The target is a Type II toxin-antitoxin system HigB family toxin from the PVC group, and the binder is an 84-residue minibinder.

Target sequence: MRIIKEAFLVAAGREHPPAARHLEVWRTTVKAAAWRNLVDVRRSYPDTDAVKVRSGRQVLVFNVRRNDYRLIAAAHFNRQIVYTLRFMTHAEYSKDRWKETL
Starting binder sequence, the first running best: MSLFERLEKLFEEFEEKVDVDEDMVEFLEVFMDLVAFGADEEDLYELLEDYLKDLSDEDKKVFKEFFAEFMKVFAKYKAEKENQ

Here is the predicted structure of the unmutated complex.
Amino acid sequence: MRIIKEAFLVAAGREHPPAARHLEVWRTTVKAAAWRNLVDVRRSYPDTDAVKVRSGRQVLVFNVRRNDYRLIAAAHFNRQIVYTLRFMTHAEYSKDRWKETL
Amino acid sequence: MSLFERLEKLFEEFEEKVDVDEDMVEFLEVFMDLVAFGADEEDLYELLEDYLKDLSDEDKKVFKEFFAEFMKVFAKYKAEKENQ
């Protein structure tokens, strides 16, 4: 699948150095993938959640570095596009504030 | 009418005037989703360039005329958001 915007992942890894290698693995995995639905996503990332945000749109929540971080992305399976949206610690994710801006 | 609603209306008007196929509808939905998620102009132009590659020169012209108007409104929308 195509990632928009890959620069987001680089910036996230710089902000959170312990996650940088795991984000590079995620980037490589997604670029090689041809996910058609959430079932295909969960074959690669079993703990991925689909979450509805304030706009009513659906996003995917990936665990990064076990449970330490969350990567929020939108997927458009028919267009084979993943759009990176947010990256945060589990603690910040659990506050649910990130849903208010999406 | 907000600038976001103006952007939505532009797409609705385009879809009414052009006989859109399923692939074009899916593209327009993805494009508008990125706008709603707060994409910048660079992200939107990247998506547009990828879509336009596979179109005939005639279809490219039609899309380019529409997106010229859309991106003009979008620039105002982003400027308004940055001033809040």

Both the structures and the effects on binding described here were computed from models, and none of it has been tested in the laboratory.

The first candidate carried L34->F/D43->N. In the starting binder, L34 on helix 2 packed against the target's Y83. D43 on helix 3 packed on the target's I4, formed a salt bridge with its K5 and hydrogen-bonded to its Y83. The candidate scored below the running best, so the starting binder was kept. The model gave no pose firm enough to show new contacts. One likely factor is that asparagine, being neutral, cannot replace aspartate's salt bridge with K5, though the larger F34 may also have mattered.

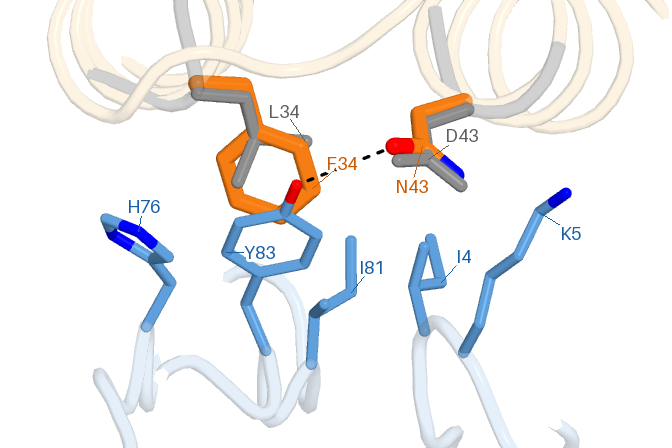
L34->F and D43->N, with the old binder side chains in gray, the new ones in orange and target residues I4, K5, H76, I81 and Y83 in blue. Only one of the repeated predictions is pictured each time, with dashes for its possible hydrogen bonds; only those that persist from model to model count as bonds in the text.

The next candidate carried E26->Q/D33->T, both on helix 2. E26 packed on the target's N78 and hydrogen-bonded to it, while D33 packed on the target's R57 and H76 and paired its charge with R57. This candidate also scored below the running best, which stayed unchanged. Its contacts could not be read with confidence. Threonine has no charge to offer R57, which probably contributed, but the two substitutions were not separated.

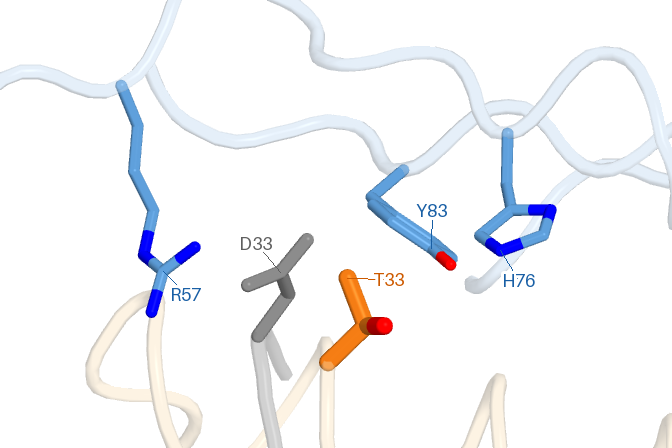
D33->T in the binder, shown with target residues R57, H76 and Y83.

E26->L/D40->S came next. E26 again supplied the packing and hydrogen bond to the target's N78, and D40, in the loop after helix 2, held a salt bridge with the target's K5. The candidate scored below the running best and was not carried forward. The modeled pose was too uncertain to say what L26 or S40 touched. Both substitutions removed a negative charge, and leucine cannot hydrogen-bond through its side chain, so a loss of polar partners is a reasonable inference.

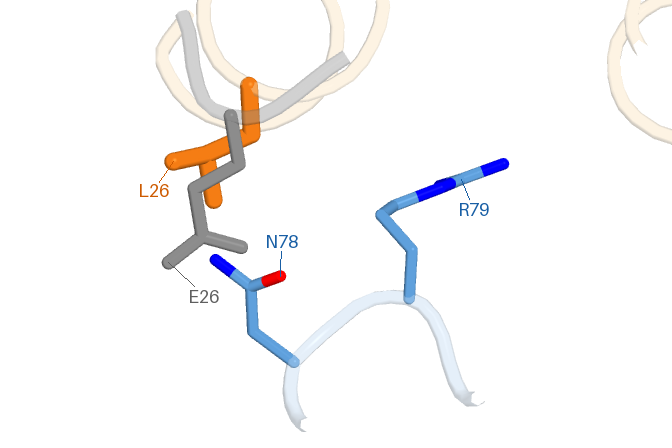
E26->L in the binder, shown with target residues N78 and R79.

A triple candidate followed: L34->A/F37->R/D43->Y. L34 packed on the target's Y83, and D43 served the target's I4, K5 and Y83. F37, also on helix 2, packed against a broad patch of the target: R57, V59, A74, Y83, L85 and L102. The candidate scored far below the running best, which remained the starting binder. No dependable pose emerged. Arginine would bring a positive charge to a largely greasy patch that also contains R57, a likely handicap, though the other two substitutions may share the blame.

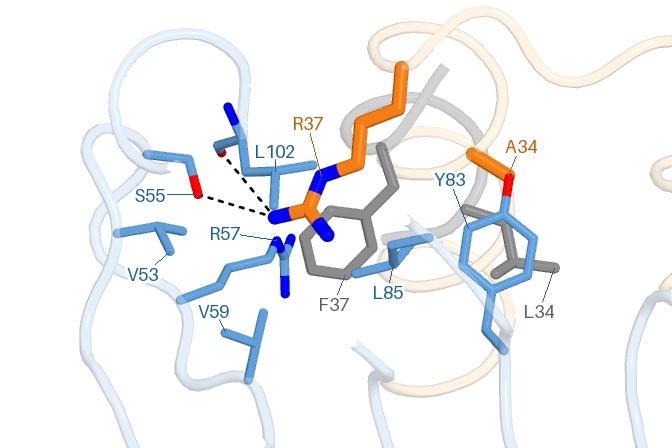
F37->R and L34->A in the binder, shown with target residues V53, S55, R57, V59, Y83, L85 and L102.

K53->D/L55->I changed the end of helix 3 and the loop after it. Neither K53 nor L55 had a steady contact with the target. The candidate scored above the running best and replaced it. D53 and I55 made no steady target contact either. Elsewhere, D43 now packed on the target's Y83, while D33 no longer packed on R57 but kept its salt bridge there. These small shifts do not explain the gain. Swapping a positive charge for a negative one near a target rich in arginine and lysine may have helped at a distance, but that is only a possibility.

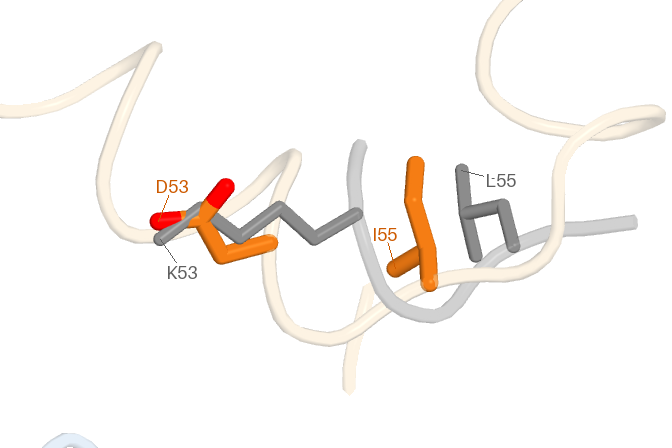
K53->D and L55->I in the binder, with no target residue close enough to be drawn.

On this new background, the next candidate carried L34->T/E42->Q/Y51->W. L34 packed on the target's Y83; E42, on helix 3, packed on K5 and formed a salt bridge with it; Y51, further along that helix, packed on R79. The candidate scored below the running best, which was retained. T34 still packed on Y83 and added a hydrogen bond to it, but Q42 had no steady contact and W51 only grazed R79. D43 also lost its hydrogen bond to Y83. The neutral Q42 giving up the charge pairing with K5 is one plausible cause among the three substitutions.

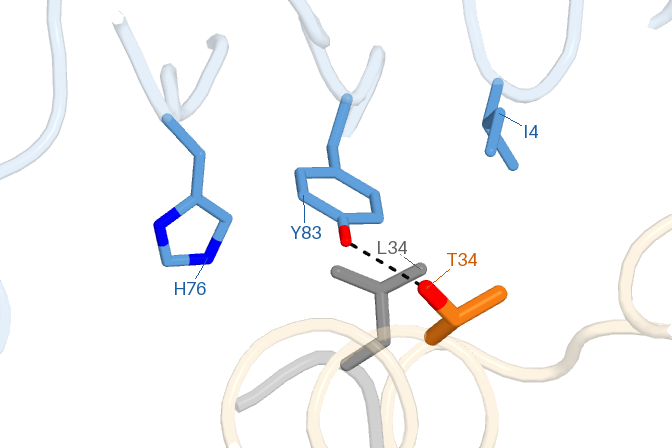
L34->T in the binder, shown with target residues I4, H76 and Y83.

E46->Q/D50->F altered two positions on helix 3. E46 packed on the target's I4, and D50 packed on R2 while forming a salt bridge with it. The candidate scored far above the running best and took its place. Q46 kept its packing on I4. F50 gave up the salt bridge but packed on R2, I4 and I81, with its backbone hydrogen-bonded to R2. Binder residue F27 also came to pack on R79 and I81, and L34 on I4. The larger nonpolar surface of phenylalanine probably suited I4 and I81, though Q46 changed in the same step.

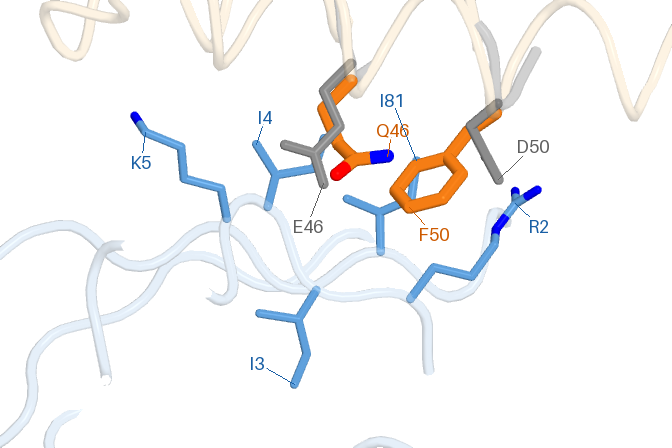
D50->F and E46->Q in the binder, shown with target residues R2, I3, I4, K5 and I81.

With F50 now in the running best, the next candidate carried F37->H/A39->S. F37 still covered the target's R57, V59, A74, Y83, L85 and L102, while A39 in the loop made only slight contact with Y83. The candidate scored far below the running best, so neither substitution was kept. Its own contacts were not reliably modeled. Histidine is smaller and more polar than phenylalanine, which would fit a weaker predicted hold on this mostly nonpolar patch, but the role of S39 cannot be separated.

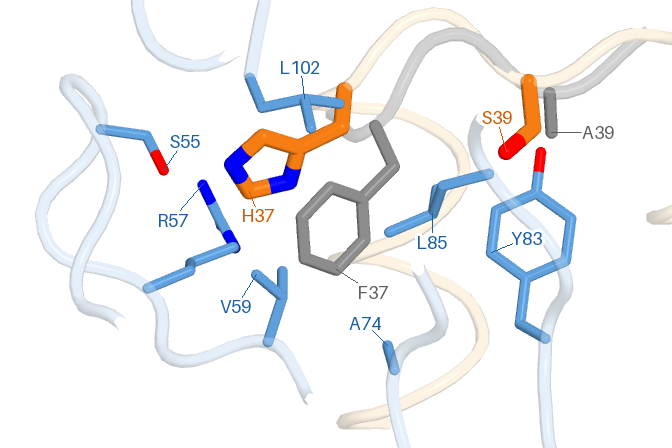
F37->H and A39->S, laid onto the earlier design's pose, with target residues S55, R57, V59, A74, Y83, L85 and L102.

E26->R/D40->K reversed two charges. E26 hydrogen-bonded to the target's N78, and D40 held its salt bridge with K5. The candidate scored far below the running best and was set aside. R26 made only marginal contact with N78 and R79, and K40 had no steady partner. Like charges repel, so arginine near the target's R79 and lysine near its K5 were probably both unfavorable.

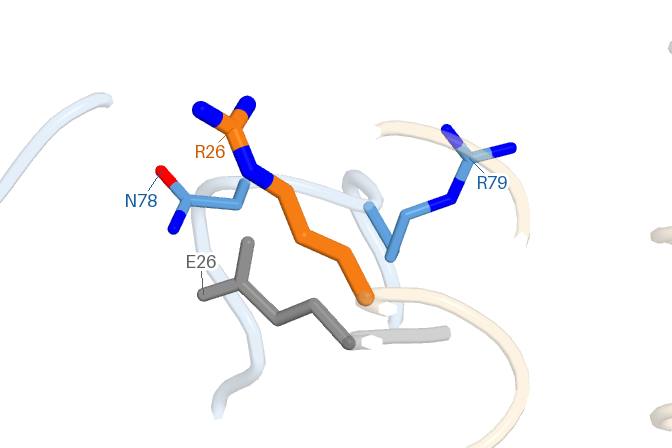
E26->R in the binder, shown with target residues N78 and R79.

Next came A39->G/E42->M, in the loop and at the start of helix 3. A39 lightly touched the target's Y83, and E42 packed on K5. The candidate scored far below the running best, which did not change. With no trustworthy pose, the new contacts are unknown. Methionine lacks the negative charge that complements K5, and glycine can make a loop more flexible; either could have contributed.

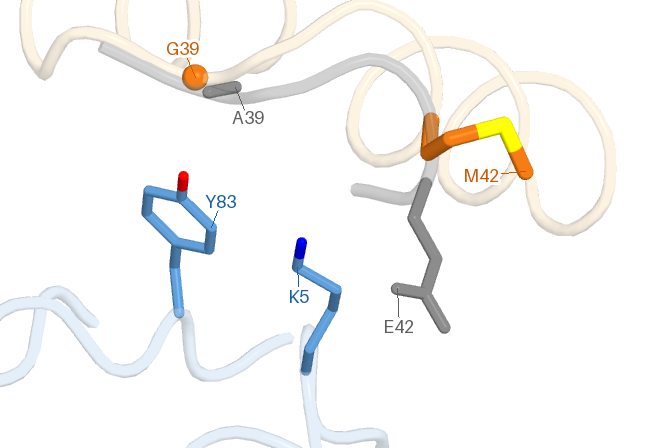
E42->M and A39->G in the binder, shown with target residues K5 and Y83.

M24->I/F50->L paired a helix 2 position without steady target contact with one at the center of the helix 3 contacts. F50 packed on the target's R2, I4 and I81, and its backbone hydrogen-bonded to R2. The candidate scored below the running best and was not adopted. I24 remained without a steady contact. L50 still packed on R2 and I81 but lost I4 and the backbone hydrogen bond, and D54 lost its salt bridge with R2. Leucine's smaller, nonaromatic side chain probably covered this patch less fully.

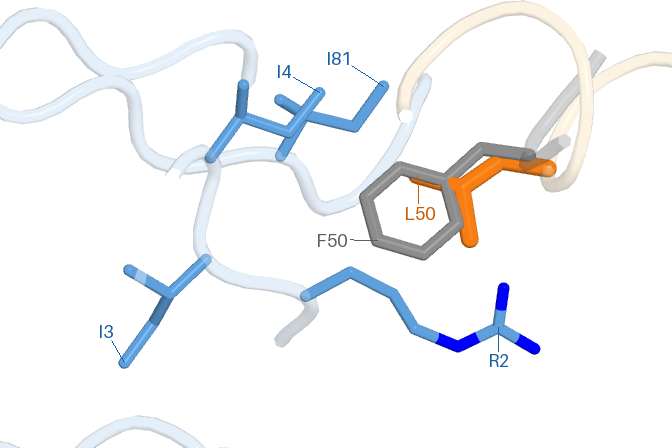
F50->L in the binder, shown with target residues R2, I3, I4 and I81.

D43->F/D54->N removed two negative charges from helix 3. D43 packed on the target's I4 and Y83, formed a salt bridge with K5 and hydrogen-bonded to Y83. D54 formed salt bridges with R2 and R79. The candidate scored far below the running best, which was kept. Its contacts could not be resolved. Neither phenylalanine nor asparagine can form those salt bridges, a likely reason for the lower predicted binding, although the contribution of each substitution is unknown.

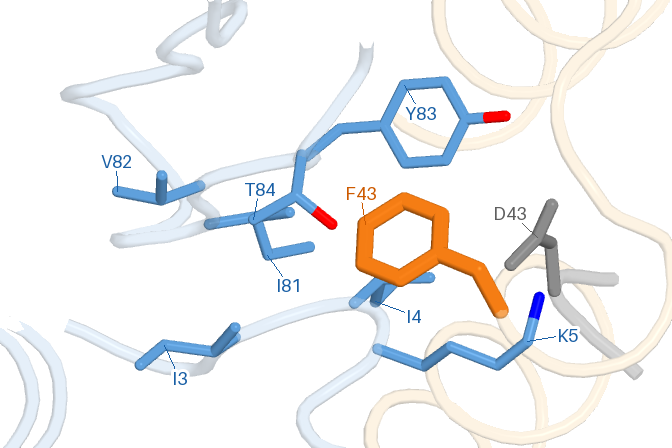
D43->F, laid onto the earlier design's pose, with target residues I3, I4, K5, I81, V82, Y83 and T84.

The next candidate carried M24->F/V30->A/F50->E. M24 had no steady target contact, V30 on helix 2 packed on the target's H76, and F50 packed on R2, I4 and I81. The candidate scored far below the running best and was dropped. F24 found no steady contact, and A30 still packed on H76. E50 formed a salt bridge with R2 but no longer packed on I4 or I81, while F27 also lost I81. The new charge pairing apparently did not make up for the lost nonpolar contact, though three substitutions were in play.

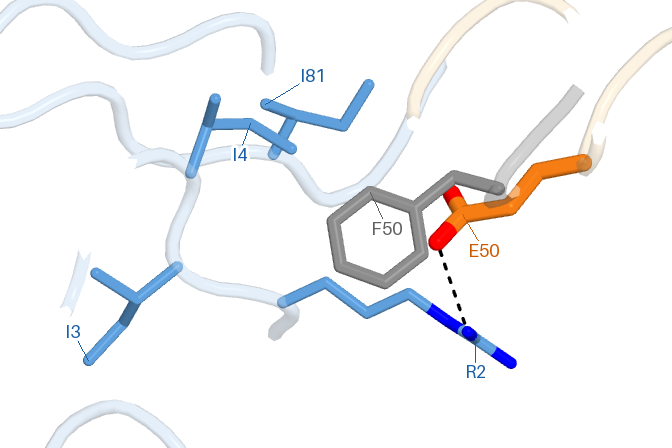
F50->E in the binder, shown with target residues R2, I3, I4 and I81.

F27->W/L34->P/F50->Y touched three contact residues. F27 packed on the target's R79 and I81, L34 on I4 and Y83, and F50 on R2, I4 and I81. The candidate scored far below the running best, which stayed in place. The model did not settle on a usable pose. Proline tends to disrupt helices, so P34 within helix 2 is a strong suspect. This result therefore says little about tryptophan at 27 or tyrosine at 50.

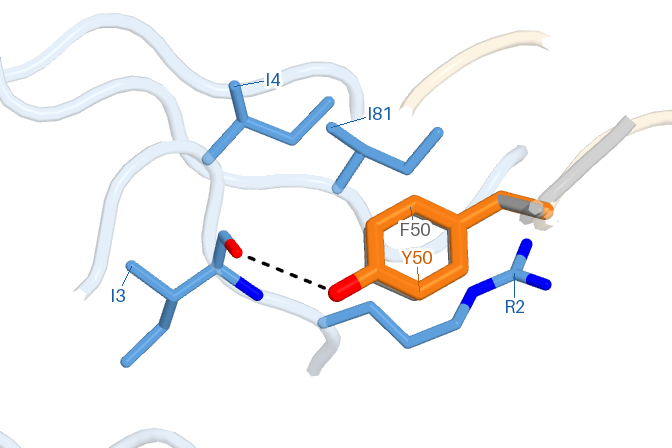
F50->Y in the binder, shown with target residues R2, I3, I4 and I81.

L47->Y/F50->Q changed two neighbors on helix 3. L47 packed on the target's I4, and F50 on R2, I4 and I81. The candidate scored far below the running best and was not carried forward. Y47 packed on both I4 and I81, but Q50 kept only R2. F27 lost its packing on R79 and I81, and E26 lost its hydrogen bond to N78, even as Q46 gained one to the backbone of I3. Polar glutamine probably made a poorer partner for the isoleucines than phenylalanine had.

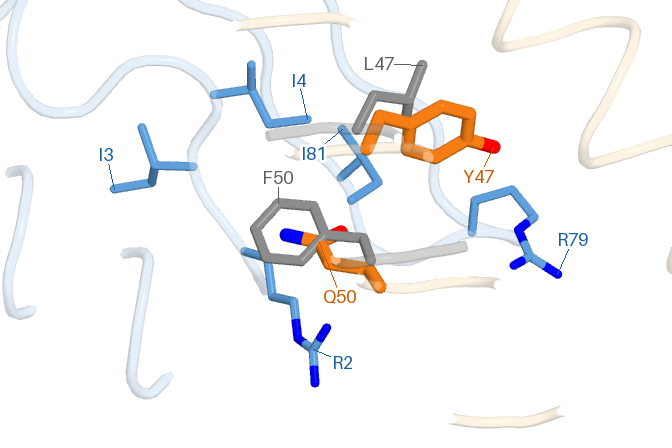
F50->Q and L47->Y in the binder, shown with target residues R2, I3, I4, R79 and I81.

L34->M/F37->L/D54->E made three conservative replacements. L34 packed on the target's I4 and Y83; F37 on R57, V59, A74, Y83, L85 and L102; and D54 formed salt bridges with R2 and R79. The candidate scored above the running best and became the new one. M34 and E54 kept their predecessors' contacts, while L37 kept R57, Y83, L85 and L102 but not V59 or A74. A39 gained a backbone hydrogen bond to Y83, and D43 packed on K5. Preserved polarity and charge probably let the substitutions be tolerated, but the contacts do not show which one brought the gain.

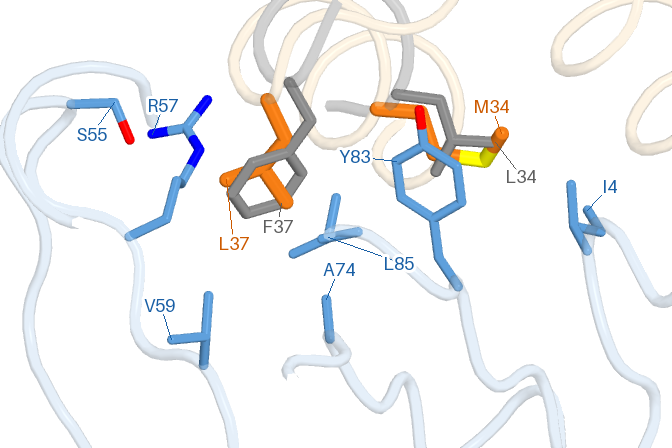
F37->L and L34->M in the binder, shown with target residues I4, S55, R57, V59, A74, Y83 and L85.

V30->I/D33->S/E54->T followed on that background. V30 packed on the target's H76, D33 packed on H76 and formed a salt bridge with R57, and E54 paired with both R2 and R79. The candidate scored below the running best, which was retained. I30 added packing on R79, but S33 only packed on R57, and T54 had no steady contact. D23 also lost its backbone hydrogen bond to R79. The loss of two negative charges facing arginines is the likeliest explanation.

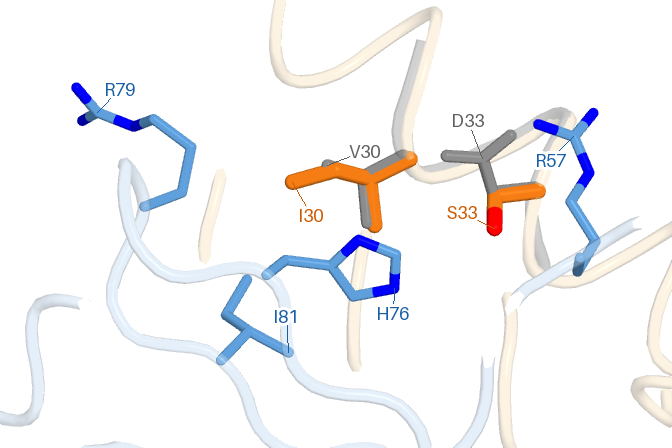
V30->I and D33->S in the binder, shown with target residues R57, H76, R79 and I81.

E26->D/V30->I/Y77->F combined two helix 2 contacts with a helix 4 position that had no steady target contact. E26 packed on the target's N78 and hydrogen-bonded to it, and V30 packed on H76. The candidate scored below the running best, so that design stood. D26 kept the hydrogen bond to N78 and gained a salt bridge with R79, I30 reached R79 as well, and F77 stayed out of contact. D23 lost its backbone hydrogen bond to R79. That one loss is not a convincing explanation beside the gains, so the result remains largely unexplained.

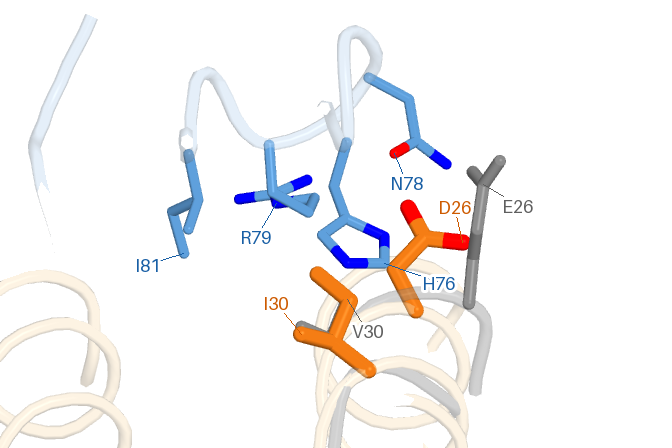
E26->D and V30->I in the binder, shown with target residues H76, N78, R79 and I81.

The best design overall was therefore the L34->M/F37->L/D54->E candidate, which also carried K53->D, L55->I, E46->Q and D50->F from earlier steps. It scored far above the starting binder, with a confidently predicted interface.

Best binder sequence: MSLFERLEKLFEEFEEKVDVDEDMVEFLEVFMDMVALGADEEDLYQLLEFYLDEISDEDKKVFKEFFAEFMKVFAKYKAEKENQ

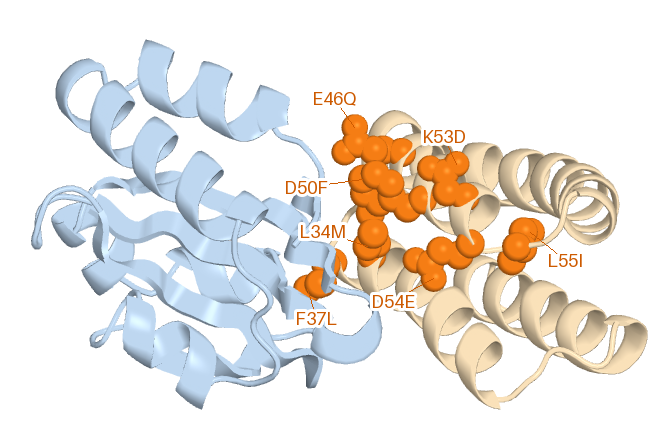
The whole modeled complex, with the target in pale blue, the binder in pale orange and the side chains that differ from the start as orange spheres.

The predictions favor a binder that offers this target nonpolar side chains ringed by negative charge. At position 50, phenylalanine did best, covering the target's R2, I4 and I81; aspartate, leucine, glutamate, tyrosine and glutamine all belonged to lower-scoring designs, though other substitutions accompanied each comparison. Position 37 wants a sizable nonpolar residue, phenylalanine or leucine, against R57, Y83, L85 and L102, and the arginine and histidine candidates fell far behind. Position 34 accepted leucine or methionine, while proline there is best avoided.

Around that core, acids matched the target's basic residues: D40, E42 and D43 near K5, D33 at R57, and D23 and E54 at R79, with E54 also reaching R2. Neutral or positive replacements at 33, 40, 42, 43 and 54 appeared only in candidates that scored lower, always alongside other changes, so the pattern is consistent but not proven position by position. Glutamate at 26, beside N78, was also never improved upon. Extra contacts alone were no guarantee, as isoleucine at 30 showed, and the gain from K53->D/L55->I showed that positions without steady contact can still matter to the prediction.